The target is a DUF7768 domain-containing protein from an unclassified Campylobacter.

Target sequence: MKNVKRIYVCSPYTALKEFGDNVVRLYALKALKSANAFYADDRVELFSPVLTNMYTCEHLSHDEAMQICFAQLRSCDELFIGGELRTTFFSKGITMEYKFAKEQGVPVVFEDEIFKRFYEKEVSHAKA

Starting minibinder sequence: MSKKERNRRIIANFLLGDDDDDDDDDDDDLAALLRTIIRLLDELVRLRRNGSNDADFDRVLDEFADAIRRFWDEYDR

Modelled complex:
């Protein structure tokens, strides 16, 4: 495929931010490395909402920052969910991004089967 | 140290992979939920590695997702 796809590479933020910006950046970079390996044979632009937004949204509430992220996600071709299992599954923000992508029809791509089964079950059986 | 502050340390140890902290486990609802979450995640990884059938994996996955939801409900309370 010759089209350059824009990939929304989510990573945890809120639970990590009390431990410093460097920890948040480290996990965003881990997610980008996972996406880079996953898409190695494709022409993609990898987009990290955390690295892009963390310093320009500091004065916003969590909900306001999430709305910016949702607008950015709507503009991407795919949502990529991967990276570290503990931090990914534990993230409320990533769960919200997944639900938004499903609602908006943005294709969701998983690094492997464990991510896929977790998020697909979460939406199927999640409380309203 | 306040209970809320201790709970944040428990979460940090869990998220950053530090499993050596043993003094926070006894009677804290958030700590108990994190222990459950860790155990269930370890089981999911083992089940995937072993190629177990989908029914066993889905059962453990259901419990894992529910434990995470209960954790956040308690944390936000």
């Amino acid at each position: 495929m010759k089209n350059v796809k824009r990939i929304y590479v989510c990573s945890p933020y809120t639970a990590l931010k009390e431990f410093g910006d460097n920890v948040v950046r480290l996990y965003a970079l881990k997610a980008l490395k996972s996406a880079n390996a996953f898409y190695a044979d494709d022409r993609v632009e990898l987009f990290s909402p955390v690295l892009t937004n963390m310093y320009t949204c500091e004065h916003l509430s969590h909900d306001e920052a999430m709305q910016i992220c949702f607008a950015q996600l709507r503009s991407c071709d795919e949502l990529f969910i991967g990276g570290e299992l503990r931090t990914t599954f534990f993230s409320k923000g990533i769960t919200m991004e997944y639900k938004f992508a499903k609602e908006q029809g943005v294709p969701v791509v998983f690094e492997d089967e464990i991510f896929k089964r977790f998020y697909e079950k979460e939406v199927s059986h999640a409380k309203a | 140290m306040s209970k809320k502050e201790r709970n944040r340390r428990i979460i940090a140890n869990f998220l950053l992979g530090d499993d050596d902290d043993d003094d926070d486990d006894d009677d804290d609802d958030l700590a108990a939920l994190l222990r459950t979450i860790i155990r269930l995640l370890d089981e999911l990884v083992r089940l995937r590695r072993n190629g177990s059938n989908d029914a066993d994996f889905d059962r453990v996955l259901d419990e894992f997702a529910d434990a995470i939801r209960r954790f956040w409900d308690e944390y936000d309370r």

All structures and effects on binding described here are computed predictions, and none has been measured.

## Design 1: L44Q and D54W

The L44Q/D54W variant is predicted to lose affinity relative to the starting design, which remains the parent. Binder L44, in helix 2, packs against target I114, and D54, in helix 3, forms a salt bridge with target R117. The variant cannot be placed reliably on the target. Losing either the nonpolar contact or the charge pair could be responsible.

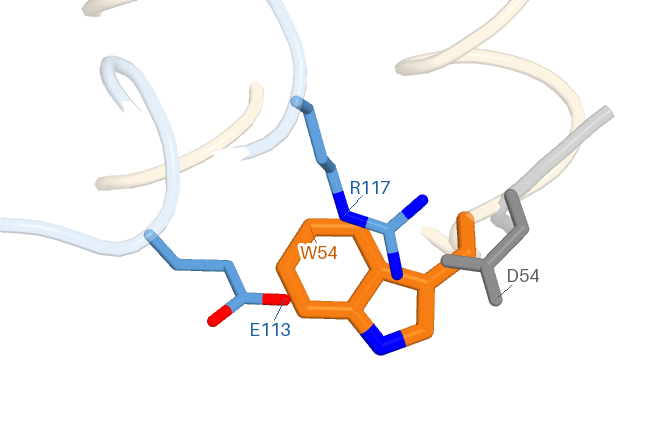
D54W near target E113 and R117, with the old side chain gray, the new one orange and target residues blue. Each close-up shows one of several predicted models, with close polar atoms joined by dashes; only those that persist from model to model count as bonds in the text.

## Design 2: F14Y and L16F

Carrying F14Y and L16F, the binder forms a stronger predicted interaction and becomes the parent. In helix 1, Y14 retains the contacts with target R86 and F90 and adds a hydrogen bond to the R86 backbone, presumably through its hydroxyl. Binder position 16 trades target Y27 for V23. Binder R8, I11 and L15 gain packing on target F19, while L15 leaves T87 and F90. Neither substitution can be credited separately.

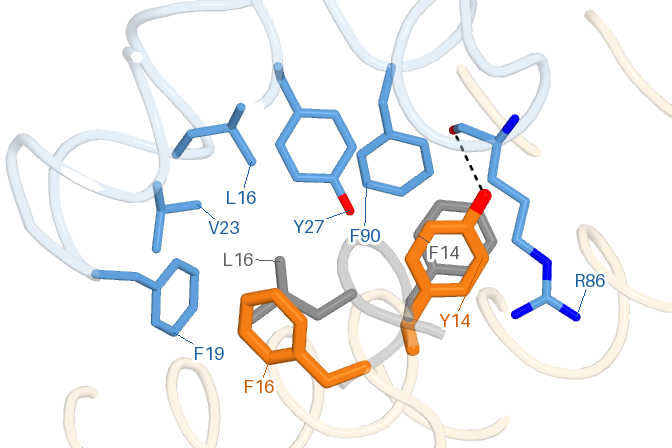
F14Y and L16F with target L16, F19, V23, Y27, R86 and F90.

## Design 3: A65R

In comparison to the parent, the binder carrying A65R shows a large loss of predicted affinity and is discarded. A65, in helix 3, packs against target F118. The variant has no dependable bound model, so contacts do not explain the loss.

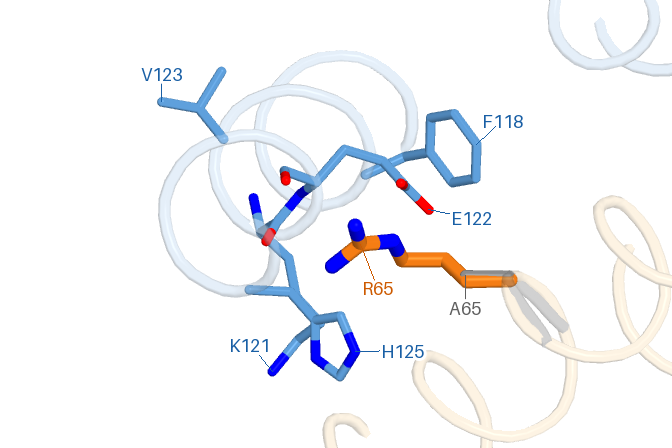
A65R, laid onto the parent's pose, with target F118, K121, E122 and H125.

## Design 4: R48D and L61I

The R48D and L61I substitutions are together about neutral for predicted affinity, and the parent is retained. In helix 2, D48 gives up the salt bridge with target D112 and packing on E113 but still touches I114. In helix 3, I61 keeps the contacts with target R117, F118 and K121. The D112 bridge appears dispensable, although gains elsewhere, including a bridge from binder D19 to target R86, may compensate.

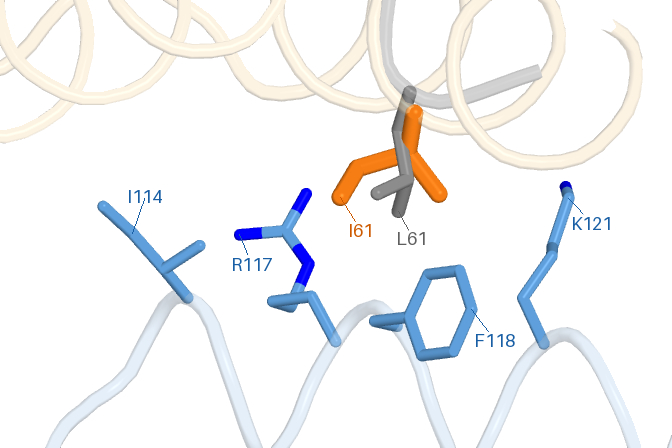
L61I with target I114, R117, F118 and K121.

## Design 5: Y14L and L15V

The predicted outcome of Y14L with L15V is a loss of binding, and neither is kept. L14 still packs on target R86 and F90 but lacks the hydrogen bonding of Y14 to R86. V15 keeps target L16 and exchanges F19 for packing and a backbone hydrogen bond with Y27. The smaller side chains may fit helix 1 less well to this surface.

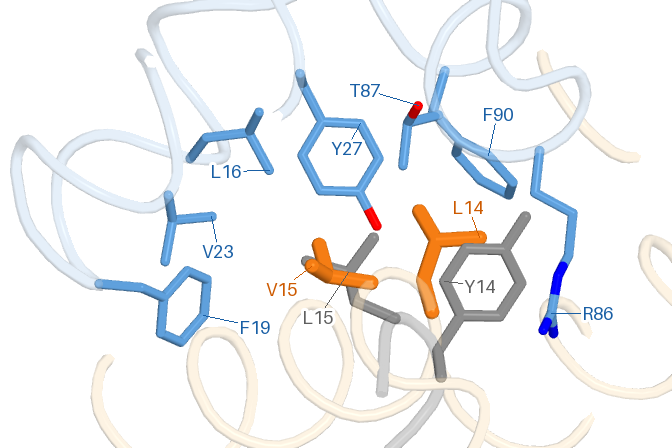
Y14L and L15V with target L16, F19, Y27, R86 and F90.

## Design 6: F57I

F57I makes predicted binding weaker, so the parent stands. F57, in helix 3, packs against target I114 and R117, whereas isoleucine only grazes them. The shorter, branched side chain probably lacks the reach and broad face of the ring.

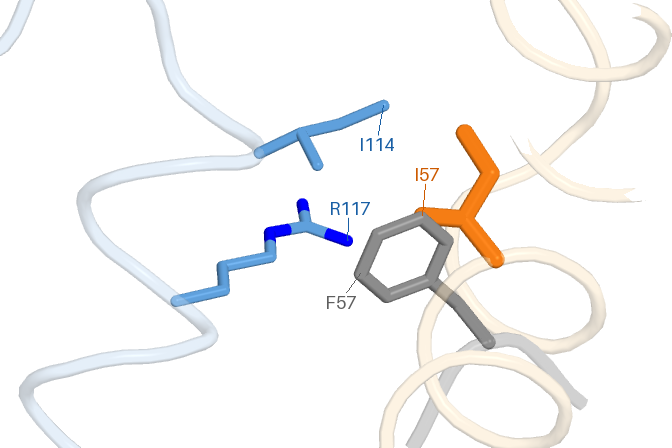
F57I with target I114 and R117.

## Design 7: Y75Q

The Y75Q variant is expected to gain affinity and becomes the parent. Y75, near the end of helix 3, hydrogen-bonds to target E18, while Q75 has no persistent contact in this model. Binder L15 regains target T87 and F90, and I38 meets R86, but Y14 loses F90 and its bond to the R86 backbone. Removing the ring may let the binder settle differently, although these mixed changes offer no clear explanation.

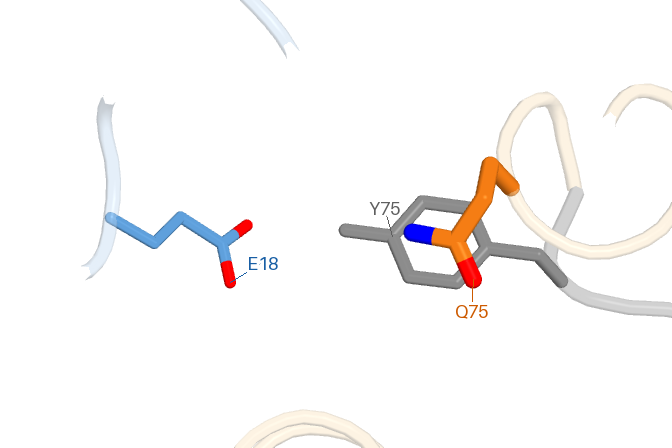
Y75Q with target E18.

## Design 8: R8K

Carrying R8K, the binder forms a predicted interaction that roughly matches that of the parent, and R8 stays. Both residues pack from helix 1 against target F19. Lysine also packs on target E18 and hydrogen-bonds to its backbone, without evident benefit. Either long, basic side chain seems adequate.

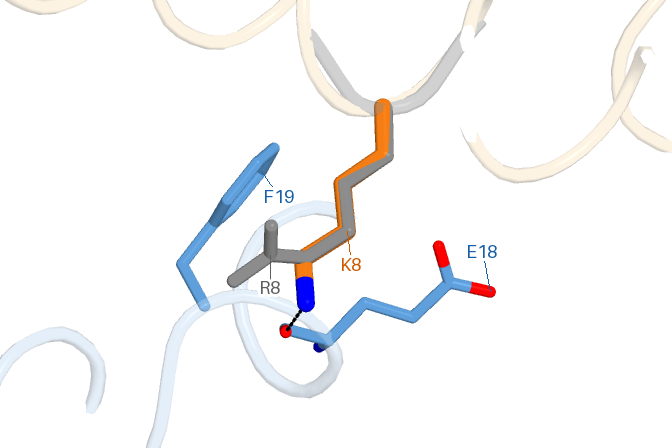
R8K with target E18 and F19.

## Design 9: A65R and F71L

In comparison to the parent, the binder carrying A65R and F71L shows a gain in predicted affinity, and both are carried forward. R65 keeps target F118, packs on K121, hydrogen-bonds to its backbone and forms a salt bridge with E122. Further along helix 3, L71 preserves the contact with target F90, which gains binder I11 and loses I37 and I68.

A65R alone fared very poorly in design 3, so its effect evidently depends on context. F71L, the intervening Y75Q or both may permit a pose that accommodates arginine.

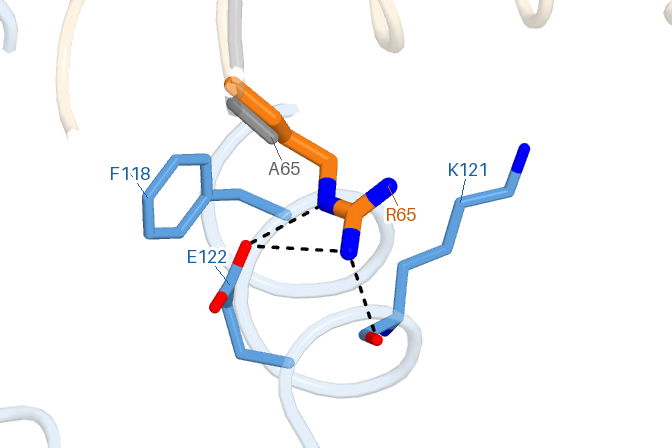
A65R with target F118, K121 and E122.

## Design 10: R48K

The R48K substitution is essentially neutral with respect to predicted affinity and is not adopted. Lysine preserves both the salt bridge with target D112 and packing on I114, although binder D58 loses its bridge to target K121. Together with design 4, this suggests that position 48 is permissive.

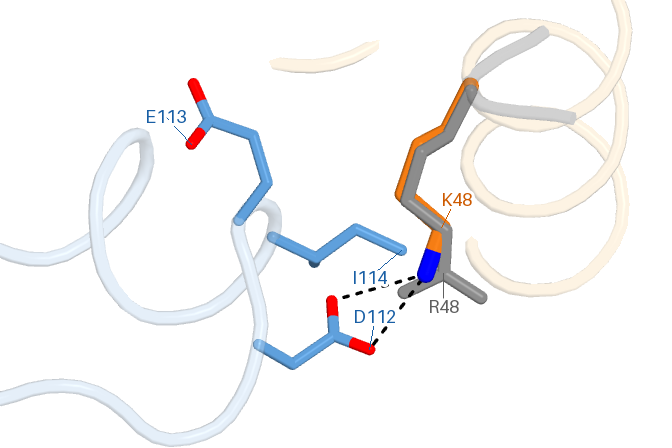
R48K with target D112, E113 and I114.

## Design 11: D26S and I38A

The predicted outcome of D26S with I38A is a gain in binding, making this the parent. Binder position 26 lies in an acidic loop and has no lasting target contact with either residue. In helix 2, A38 largely gives up the packing of I38 on target R86. Binder L41 gains target F89, while Y14 and W72 lose hydrogen bonds to the target backbone. Less crowding near R86 or less repulsion within the loop could contribute, but the contacts do not settle the cause.

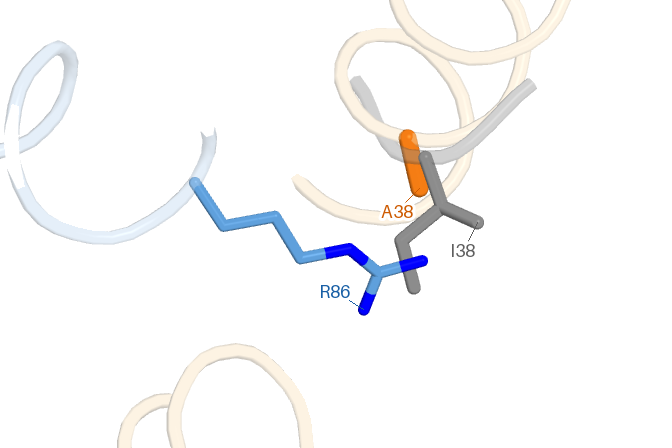
I38A with target R86.

## Design 12: F57I and L61V

F57I with L61V makes predicted binding much weaker, and the pair is rejected. I57 again scarcely reaches target I114 and R117. V61 retains target F118 but loses R117 and K121, which isoleucine preserved in design 4. Shortening both neighbors probably leaves helix 3 poorly packed against the target helix.

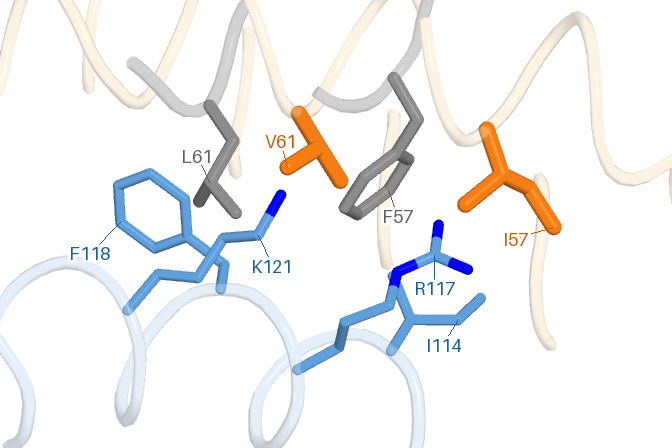
F57I and L61V with target I114, R117, F118 and K121.

## Design 13: I11E

The I11E variant is predicted to lose much of the parent's affinity and is set aside. I11, in helix 1, packs against target F19 and F90, and the variant yields no reliable complex. Burying a carboxylate between these rings would probably cost hydration without supplying a charge partner.

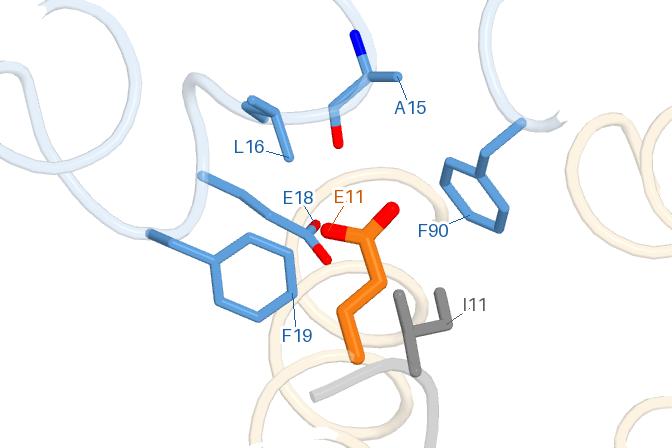
I11E, laid onto the parent's pose, with target E18, F19 and F90.

## Design 14: D58Q and L71W

Carrying D58Q and L71W, the binder forms a far weaker predicted interaction, leaving the parent unchanged. In helix 3, D58 forms salt bridges with target R117 and K121, and L71 packs on target F90. The variant's placement is uncertain. Glutamine removes the charge and tryptophan may crowd F90, but their effects cannot be separated.

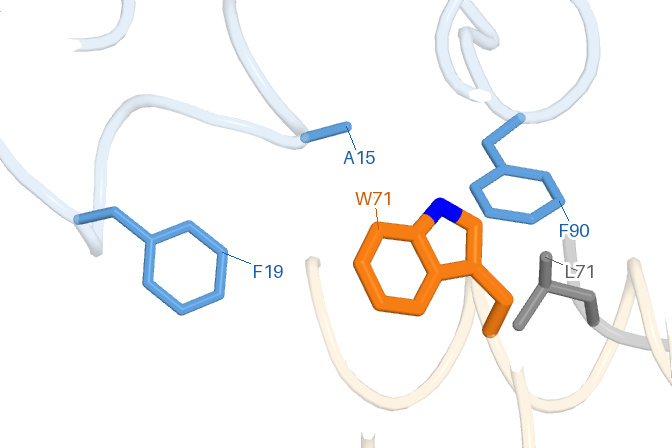
L71W with target A15, F19 and F90.

## Design 15: L41F

In comparison to the parent, the binder carrying L41F shows a large loss of predicted affinity, so leucine stays. L41, in helix 2, fits against target L85, R86 and F89. No trustworthy bound arrangement emerges with phenylalanine, whose rigid ring may be too large for this site.

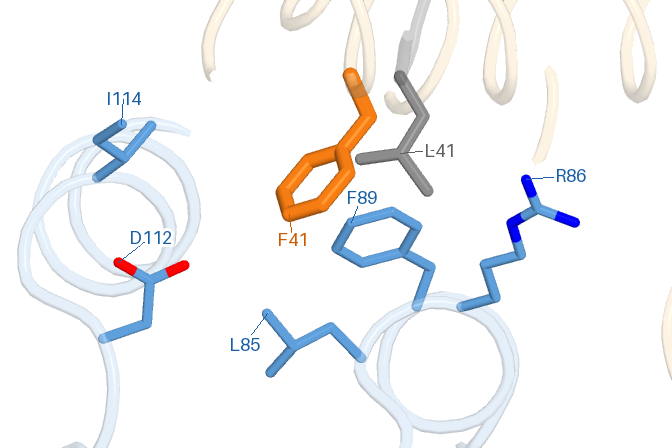
L41F with target L85, R86 and F89.

## Design 16: F16P

The F16P substitution sharply reduces predicted affinity and is not kept. Binder F16 now covers target F19, V23 and Y27, and the variant finds no well-defined position on the target. Proline removes the aromatic surface and lacks a backbone amide hydrogen, so it may also distort helix 1.

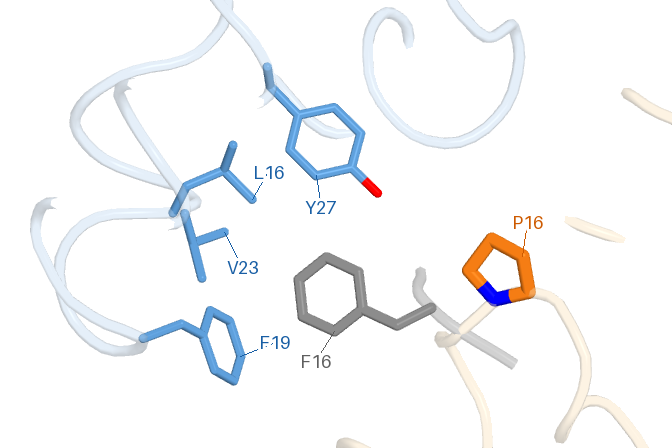
F16P, laid onto the parent's pose, with target L16, F19, V23 and Y27.

## Design 17: R8W and L41V

The predicted outcome of R8W with L41V is a large loss of binding, and the parent is retained. W8 still packs on target F19 but loses the hydrogen bond that R8 makes to the E18 backbone in this parent. V41 keeps target L85 and R86 but no longer reaches F89. A new salt bridge from binder D42 to target R86 does not offset the loss. Valine may underfill the site, although R8W could equally contribute.

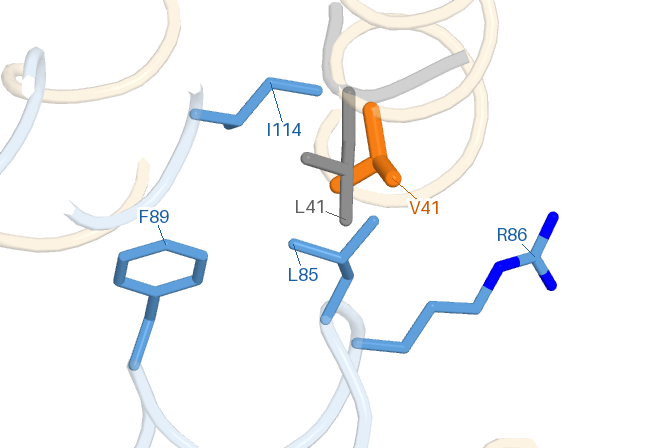
L41V with target L85, R86, F89 and I114.

## Final design

Design 11 is the best overall, with a confidently modelled interface and far stronger predicted binding than the starting design. It carries F14Y, L16F, D26S, I38A, A65R, F71L and Y75Q.

Final sequence: MSKKERNRRIIANYLFGDDDDDDDDSDDDLAALLRTIARLLDELVRLRRNGSNDADFDRVLDEFRDAIRRLWDEQDR

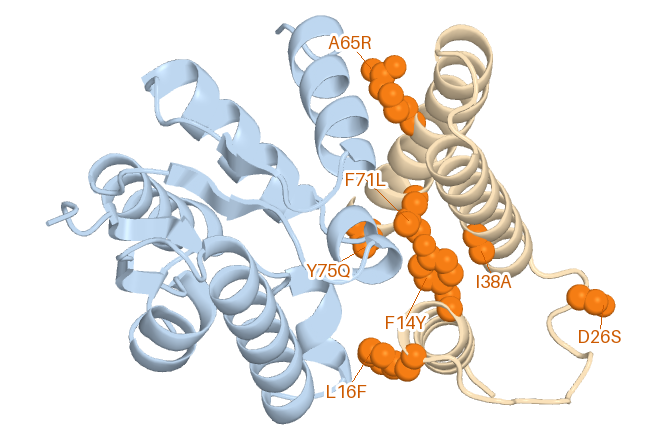
The final complex, with the target pale blue, the binder pale orange and side chains that differ from the start as orange spheres.

The predictions favor close nonpolar packing on the target's aromatic residues. Binder I11, L15 and L71 meet target F90, while I11, A12 and F16 cover target F19. Binder Y14 adds packing and backbone hydrogen bonding at target R86. Leucine appears the right size at binder position 41, against target L85, R86 and F89. Along target I114 to K121, the models favor an aromatic ring at binder position 57 and leucine or isoleucine at 61. Binder F64, I68 and W72 complete the packing around target F118 but were not varied.

Complementary charges border this surface: binder D54, D58 and D62 pair with target R117 or K121, R65 and R69 with target E122, and D76 with target K92. R65 is favored only alongside L71 and Q75. Binder positions 8 and 48 accept either arginine or lysine, and glutamine is preferred to tyrosine at 75.

The predictions disfavor a carboxylate at binder position 11, proline at 16, phenylalanine at 41 and isoleucine at 57. Paired substitutions argue less directly against smaller residues at 14, 15, 41 and 61, tryptophan at 8 or 71, a polar residue at 44, and removal of the acids at 54 and 58.